# A minibinder for a Halobaculum 2'-5' RNA ligase family protein

A protein surface that mixes small nonpolar side chains with charged ones poses a difficult problem in recognition. Alanine, valine and proline each offer little area to bury, so a partner has to cover several of them closely. It must also accommodate the neighboring lysines, arginines and carboxylates, which are costly to strip of water. The target here, a 2'-5' RNA ligase family protein from Halobaculum, presents such a surface along a helix and the strand and loop segments that follow it.

Target sequence: MYSLNIPVPPVAKRIAADLAPELVPFRTVRKRPTIVVKRFGDAEPPDRLREQLRPTLAGVRPFEARVTGVDTFDNPPNGDSPVVYLAVEGEGLRDVHERVVRDFGAVEGLEGGEYDPHVTLARGVGTDRDAVEDALDRLRERDFGDVSWTVTELGIWTREYREFATRFPLR

The starting binder, 79 residues long: HLTPEETERKKQELYDAAVKFIMSKRPGVDEEVLRNVLTVIPEGGISPREMARNIRQLLRVLGINPDDFGPTELDILNR

Structure prediction before any mutation:
Amino acid sequence: MYSLNIPVPPVAKRIAADLAPELVPFRTVRKRPTIVVKRFGDAEPPDRLREQLRPTLAGVRPFEARVTGVDTFDNPPNGDSPVVYLAVEGEGLRDVHERVVRDFGAVEGLEGGEYDPHVTLARGVGTDRDAVEDALDRLRERDFGDVSWTVTELGIWTREYREFATRFPLR
Amino acid sequence: HLTPEETERKKQELYDAAVKFIMSKRPGVDEEVLRNVLTVIPEGGISPREMARNIRQLLRVLGINPDDFGPTELDILNR
Repeated sequence: MYSLNIPVPPVAKRIAADLAPELVPFRTVRKRPTIVVKRFGDAEPPDRLREQLRPTLAGVRPFEARVTGVDTFDNPPNGDSPVVYLAVEGEGLRDVHERVVRDFGAVEGLEGGEYDPHVTLARGVGTDRDAVEDALDRLRERDFGDVSWTVTELGIWTREYREFATRFPLR
Repeated sequence: HLTPEETERKKQELYDAAVKFIMSKRPGVDEEVLRNVLTVIPEGGISPREMARNIRQLLRVLGINPDDFGPTELDILNR
């Protein structure tokens, strides 16, 4: 499974670490958070995706992104629910997403107008739904202030190894 | 003045002690989730004291009195 992703910056990793104790009631906790820009599945190997993405990403310049708060997907199209995440915003991020969707097509329900950029923290109910709901109430009330950064690179993310296979510096 | 090796040893000791303690008090907690929560570490790492603080917060979320773990925590930190 491959996707085009943004590396999570140190400031956002600090937020995830500070929130981590609240995540224990969930079924799964994300160890290596990242931000998905576009999903590709298994149709092409990374070297092919790199060649296909190069013209699509040509001329993309660095852009700002920011964490806006903690939120949830209560009814995700796939996998366990709820998903708790850091909401991310950025006009340049949405522009890159739309650029790649134009060339590669959109995953229905997840991409295009449905695209909500985010950093997944945890998902699913462990053994106690009330514990999850209590944790979510505390998580939603956390205040991080304005947390922003400049995105200077993208990369092809490999889900199997949870690492970047290739990178695209933005100039 | 801890060396990098001593710092990592203290953190590993805290980690191991915390997992063992929590599993003894809450056997229904998924061990993989517990280990993932305890290893969400910011870039640049964390100190043993920061790790101990995170463990205490985790115990509060689980409804466990953090002072029941405190003697082990203090022993590790004060070496």

All structures and outcomes here are computed rather than measured, so any statement about binding is a prediction drawn from a modeled interface.

In the starting complex, helix 2 of the binder lays V33, N36, V37 and V40 across a patch formed by target A16, A17, A20, L23, V24 and V29. Helix 3 brings Q57, L58, V61 and L62 against target P21, E22, V24 and P25. Binder E43 and E50 form salt bridges with target K13 and R14, respectively. Each mutant is made from, and compared with, the best design so far, called the parent sequence. All substitutions are in the binder.

1. V33T, in helix 2, is disfavored by the calculation. The parent valine rests against target V24, whereas the mutant cannot be placed reliably on the target, so its contacts are unknown. Threonine has nearly the shape of valine but replaces a methyl group with a hydroxyl. The likely cost is that of setting a polar group against a nonpolar partner.

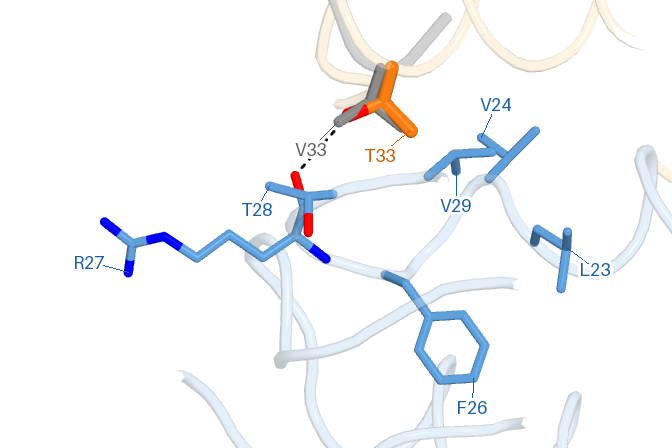
V33T, with the old side chain in gray, the new one in orange and the target residues, including L23, V24 and V29, in blue. Throughout, dashed lines are the polar contacts of just the one model drawn; the text follows the consensus of the predictions, so the two can differ.

2. The calculation favors I22V, in helix 1. Neither isoleucine nor valine keeps a persistent contact with the target, so the interface does not explain the gain. Removing a methyl group may adjust the packing within the binder. This mutant becomes the parent sequence.

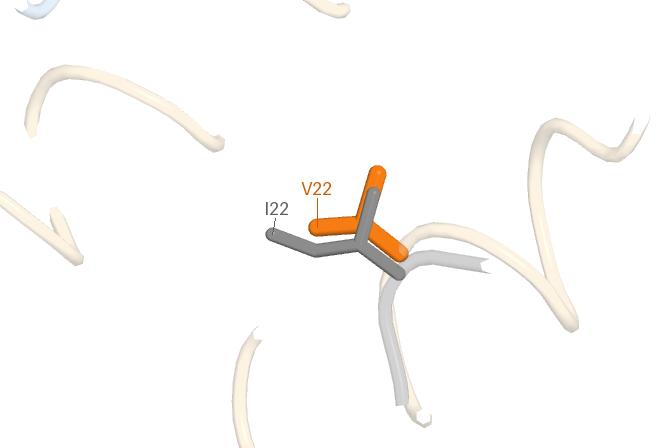
I22V, with no target residue near enough to be drawn.

3. V29R/E50R, which places arginines in a loop and in helix 3, is disfavored. Binder V29 only grazes target V24, while the arginine lies against that residue and hydrogen-bonds to its backbone. At position 50, the charge reversal exchanges a salt bridge with target R14 for one with target D18. Binder N54 gains a hydrogen bond to the backbone of target A17, and binder P42 loses its contact with A17. The new interactions look reasonable, and the loss cannot be assigned to either substitution alone.

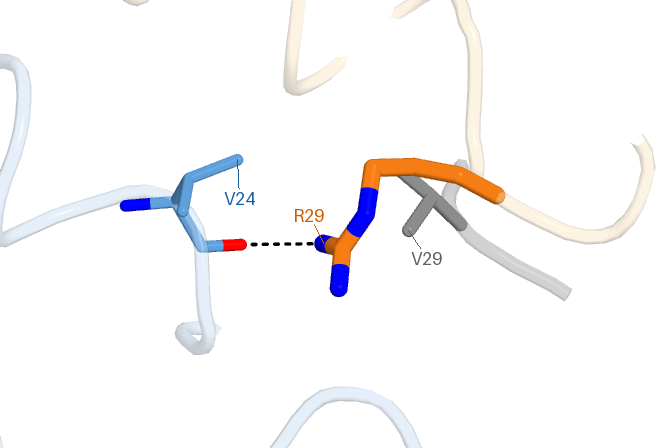
V29R beside target V24.

4. Q57W/V61A, a pair of substitutions in helix 3, is strongly disfavored by the calculation. In the parent sequence, Q57 lies on target P21 and hydrogen-bonds to target E22, while V61 covers target E22, V24 and P25. The mutant yields no dependable bound arrangement. A bulky indole may fit poorly at position 57, and alanine may be too short at position 61, but the two effects are not separated.

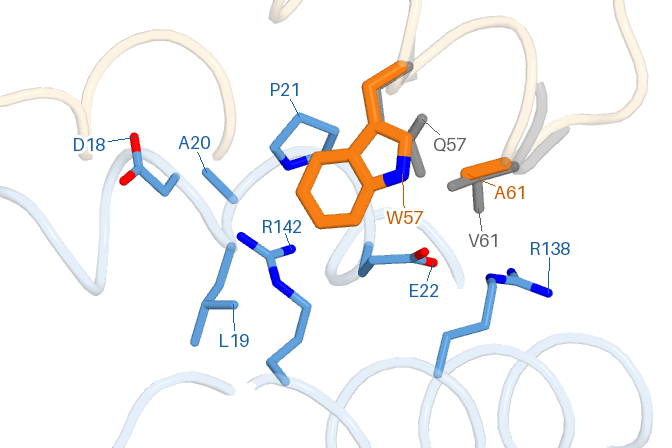
Q57W/V61A, with target residues including A20, P21, E22 and R138.

5. F69L, in helix 4, is disfavored. Neither side chain engages the target consistently. Elsewhere, binder N54 gains a hydrogen bond to the backbone of target A17, and binder V61 loses contact with target V24. Replacing the aromatic ring with a smaller, branched group may alter how the binder's helices sit together, an indirect effect that the contacts cannot establish.

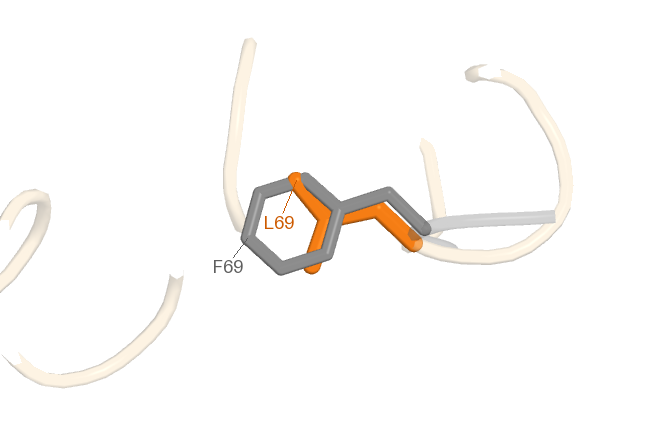
F69L, with no target residue within drawing range.

6. The calculation strongly disfavors Q57S. Where glutamine rests on target P21 and hydrogen-bonds to E22, serine only brushes the proline and makes no such bond. Contacts between binder V61 and target V24, and between binder E43 and target P10, also disappear. Serine is probably too small to cover the proline ring and keep this part of helix 3 seated.

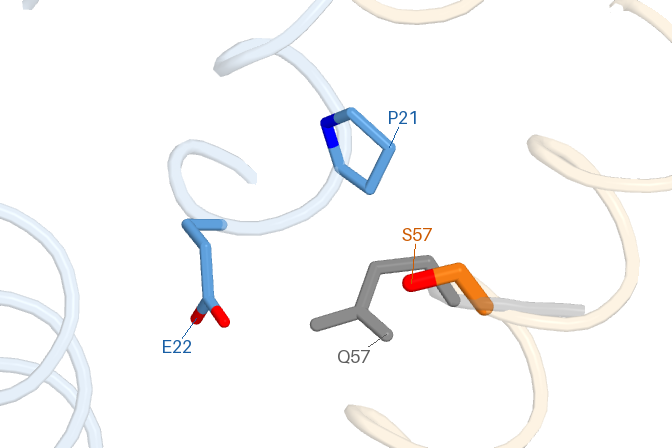
Q57S beside target P21 and E22.

7. T39D, in helix 2, leaves the prediction essentially unchanged. Threonine makes only glancing contact with target K31, whereas aspartate lies against it and forms a salt bridge. An ion pair near solvent often repays little more than the cost of partly dehydrating its charges, which may be the case here. The substitution is not carried forward.

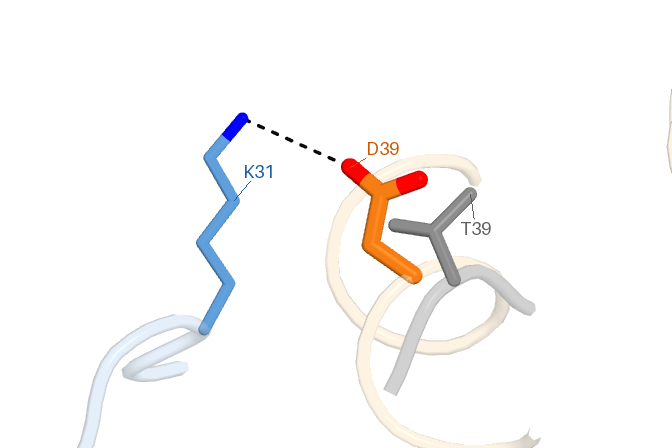
T39D beside target K31.

8. Q57E is strongly disfavored by the calculation. Glutamate is about the size of glutamine and preserves the contact with target P21. However, the amide that hydrogen-bonds to target E22 becomes a carboxylate close to another carboxylate, and binder V61 again loses target V24. Since the proline contact survives, charge repulsion is the most plausible cause.

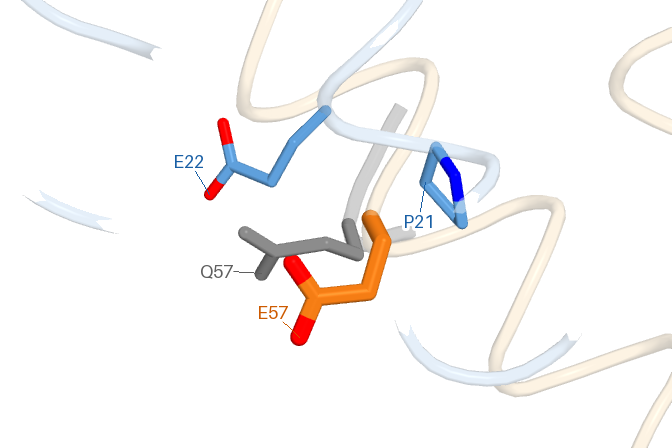
Q57E beside target P21 and E22.

9. F21I/L74K, which alters helices 1 and 4, is strongly favored by the calculation. Neither position has a lasting contact with the target before or after, yet the contacts of helix 2 change. Binder E32 forms a salt bridge with target K31 and binder N36 settles against the same lysine, although binder R35 also brings a like charge near it. Binder V37 gives up target V24, and binder V40 gives up target A16 and A17. Changes within the binder may be altering how helix 2 is presented, but this mixed exchange does not clearly account for so large a gain, and neither substitution can be credited alone. Both join I22V in the parent sequence.

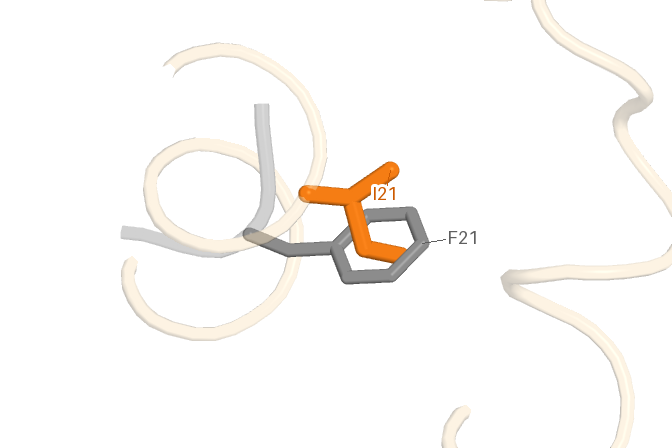
F21I, with no target residue close enough to appear.

10. K11A, in helix 1, is strongly disfavored. Neither the lysine nor the alanine is a regular part of the interface. In the mutant, binder E43 loses its salt bridge to target K13, while binder V37 regains target V24. The lost ion pair may contribute, though how position 11 would influence it is unclear.

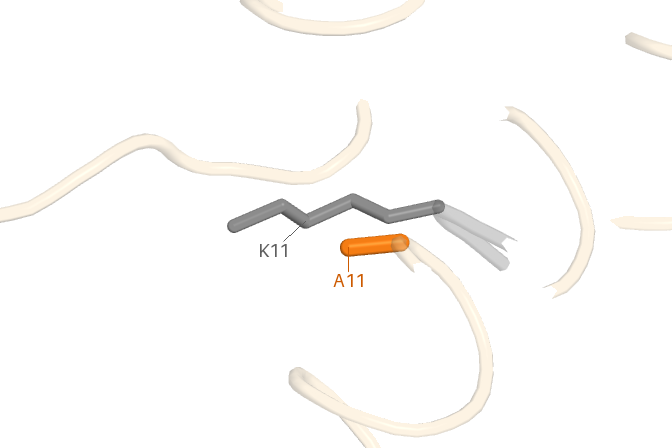
K11A, with no target residue near enough to be shown.

11. The calculation disfavors I41P, in helix 2. In the parent sequence, isoleucine fits against target A16, A20 and V29, and proline maintains none of these contacts. The salt bridge from binder E32 to target K31 is also lost. Binder N36 gains a hydrogen bond to the backbone of target V29, and binder V37 and E43 gain packing against target V24 and K13, respectively. These gains apparently fail to replace the nonpolar coverage. Proline, which lacks a backbone NH, may also distort the end of the helix.

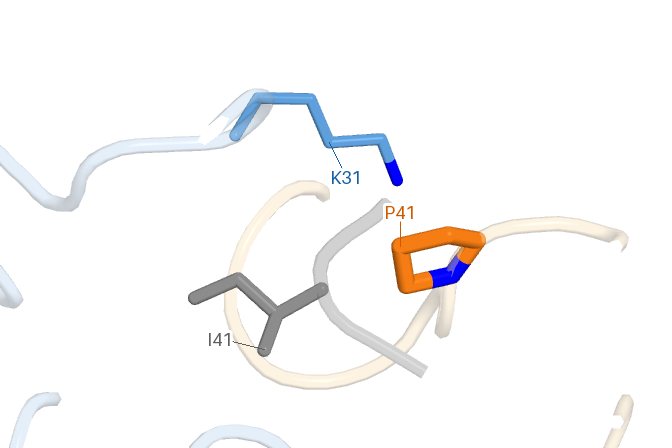
I41P near target K31, with the old binder superposed on the new pose.

12. T72E, in helix 4, is strongly disfavored by the calculation. Position 72 makes no sustained target contact in either form, but the contacts of helix 2 rearrange. Target K31 loses its associations with binder E32, R35 and V40 and meets binder T39 instead, while binder V37 and V40 pick up target V24 and A16. The added charge may perturb the binder's own structure, but the contacts leave the size of the penalty unexplained.

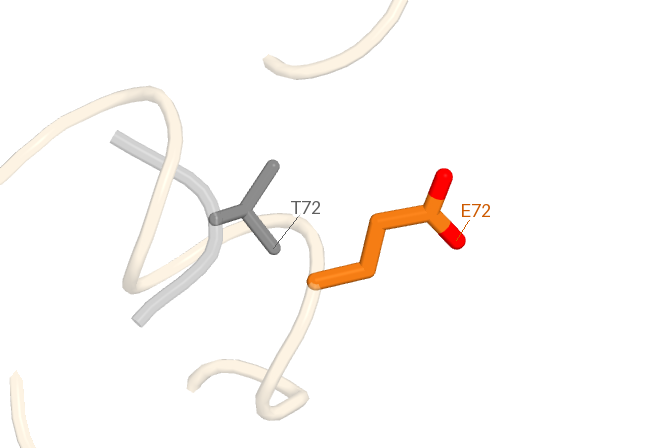
T72E, with the old binder overlaid on the new pose and no target residue close enough to draw.

13. V29L/V40Y, which enlarges a loop residue and a helix 2 residue, is strongly disfavored. Leucine turns a marginal contact with target V24 into a fuller one. Where binder V40 rests on target K31, tyrosine reaches target A16, A20, L23, V29, R30 and P33 and hydrogen-bonds to the backbones of R30 and L121. The binder shifts: its I41 loses target A20, and its E32 and R35 leave target K31. Binder N36 gains a hydrogen bond to the backbone of target V29, and binder V37 and L58 gain target V24 and P21. The ring may compete with I41 for the same patch, although its effect is not isolated from that of the leucine.

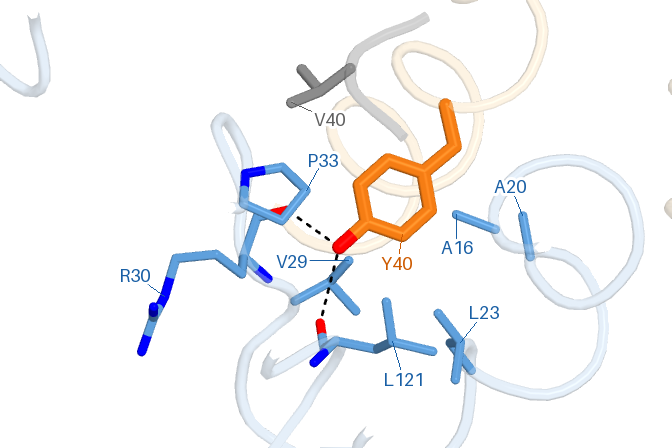
V40Y among target residues including A20, L23, R30 and L121, with the old binder superposed on the new pose.

14. Q57T is neither favored nor disfavored by the calculation. Threonine keeps the contact with target P21 but lacks the hydrogen bond to E22, so that bond appears dispensable. Taken with the serine and glutamate mutants, this suggests that position 57 needs enough carbon to cover the proline and no negative charge. Unlike those two, this mutant also preserves the contact of binder V61 with target V24. The parent sequence retains glutamine.

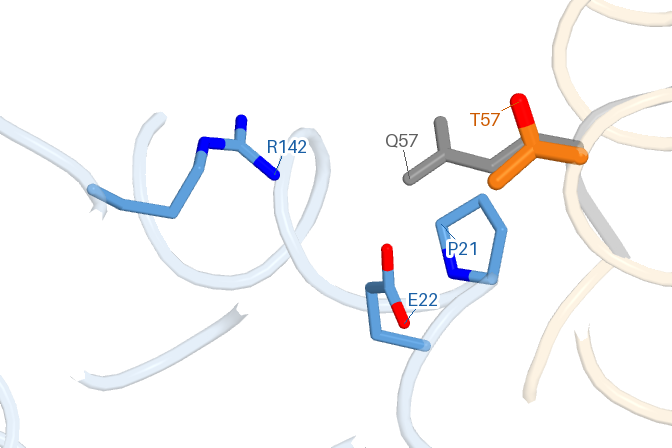
Q57T with target P21, E22 and R142.

15. The calculation strongly disfavors V40Y/E43S, in helix 2 and the following loop. Tyrosine keeps the valine's contact with target K31, spreads over A16, A20, L23, V29, R30 and P33, and hydrogen-bonds to the R30 backbone. Serine, in place of the salt-bridging glutamate, scarcely reaches target K13. The gains and losses elsewhere repeat those of mutant 13, including the separation of binder I41 from target A20. That recurrence casts suspicion on the tyrosine, but the missing salt bridge may matter as well.

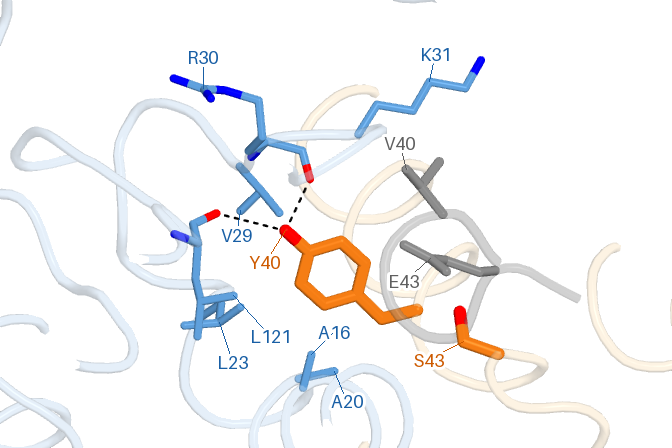
V40Y/E43S with target residues including A20, V29, R30 and K31, the old binder overlaid on the new pose.

16. V40E makes no appreciable difference to the prediction. Glutamate, like valine, lies against target K31, without forming a salt bridge. Binder E32 and R35 both leave that lysine, so an attraction and a repulsion vanish together. Target V29 loses binder I41 but gains packing from binder V33 and a backbone hydrogen bond with binder N36. These exchanges may roughly cancel, and the parent sequence stands.

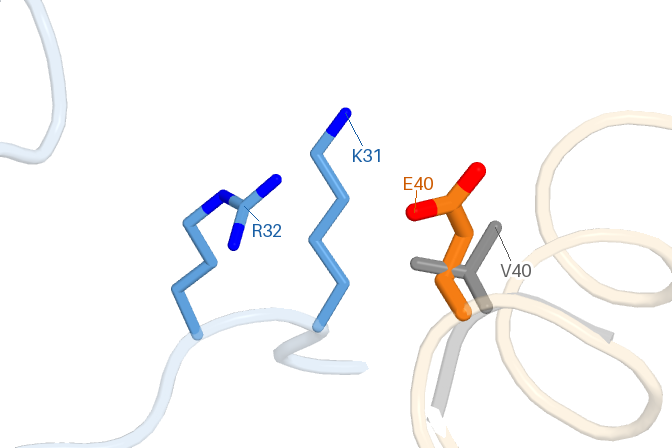
V40E beside target K31 and R32.

The best design overall is mutant 9, which carries F21I/I22V/L74K. The calculation strongly favors it over the starting binder, and its interface is predicted with confidence.

Final sequence: HLTPEETERKKQELYDAAVKIVMSKRPGVDEEVLRNVLTVIPEGGISPREMARNIRQLLRVLGINPDDFGPTEKDILNR

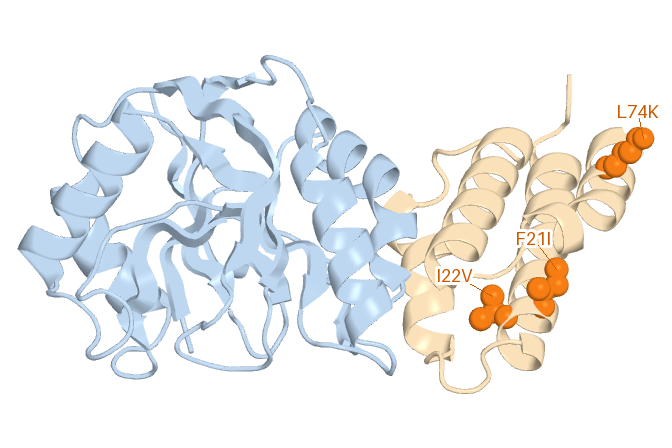
The final complex, with the target in pale blue, the binder in pale orange and the side chains of F21I/I22V/L74K as orange spheres.

For this target, the predictions favor a binder that covers the nonpolar patch with medium-sized aliphatic side chains from two helices. On helix 2, V33 meets target V24, V37 meets target A20 and L23, and I41 spans target A16, A20 and V29. On helix 3, L58, V61 and L62 gather around target V24, while N54 and Q57 cover target P21. Position 57 is best served by an uncharged residue that reaches the proline, either glutamine or threonine. Among the charged contacts, the bridge from binder E43 to target K13 seems worth keeping, although it is never tested alone. Pairing with target K31 is more negotiable, and binder position 40 accepts valine or glutamate there.

The predictions argue against threonine at binder position 33, proline at 41, and serine or glutamate at 57. On the weaker evidence of double mutants, they also argue against tyrosine at 40 and the Q57W/V61A combination. Additional contacts do not by themselves improve predicted binding, and the supporting helices deserve as much care as the interface. There the calculation favors V22, and I21 together with K74, while preferring K11, F69 and T72 to the replacements tried.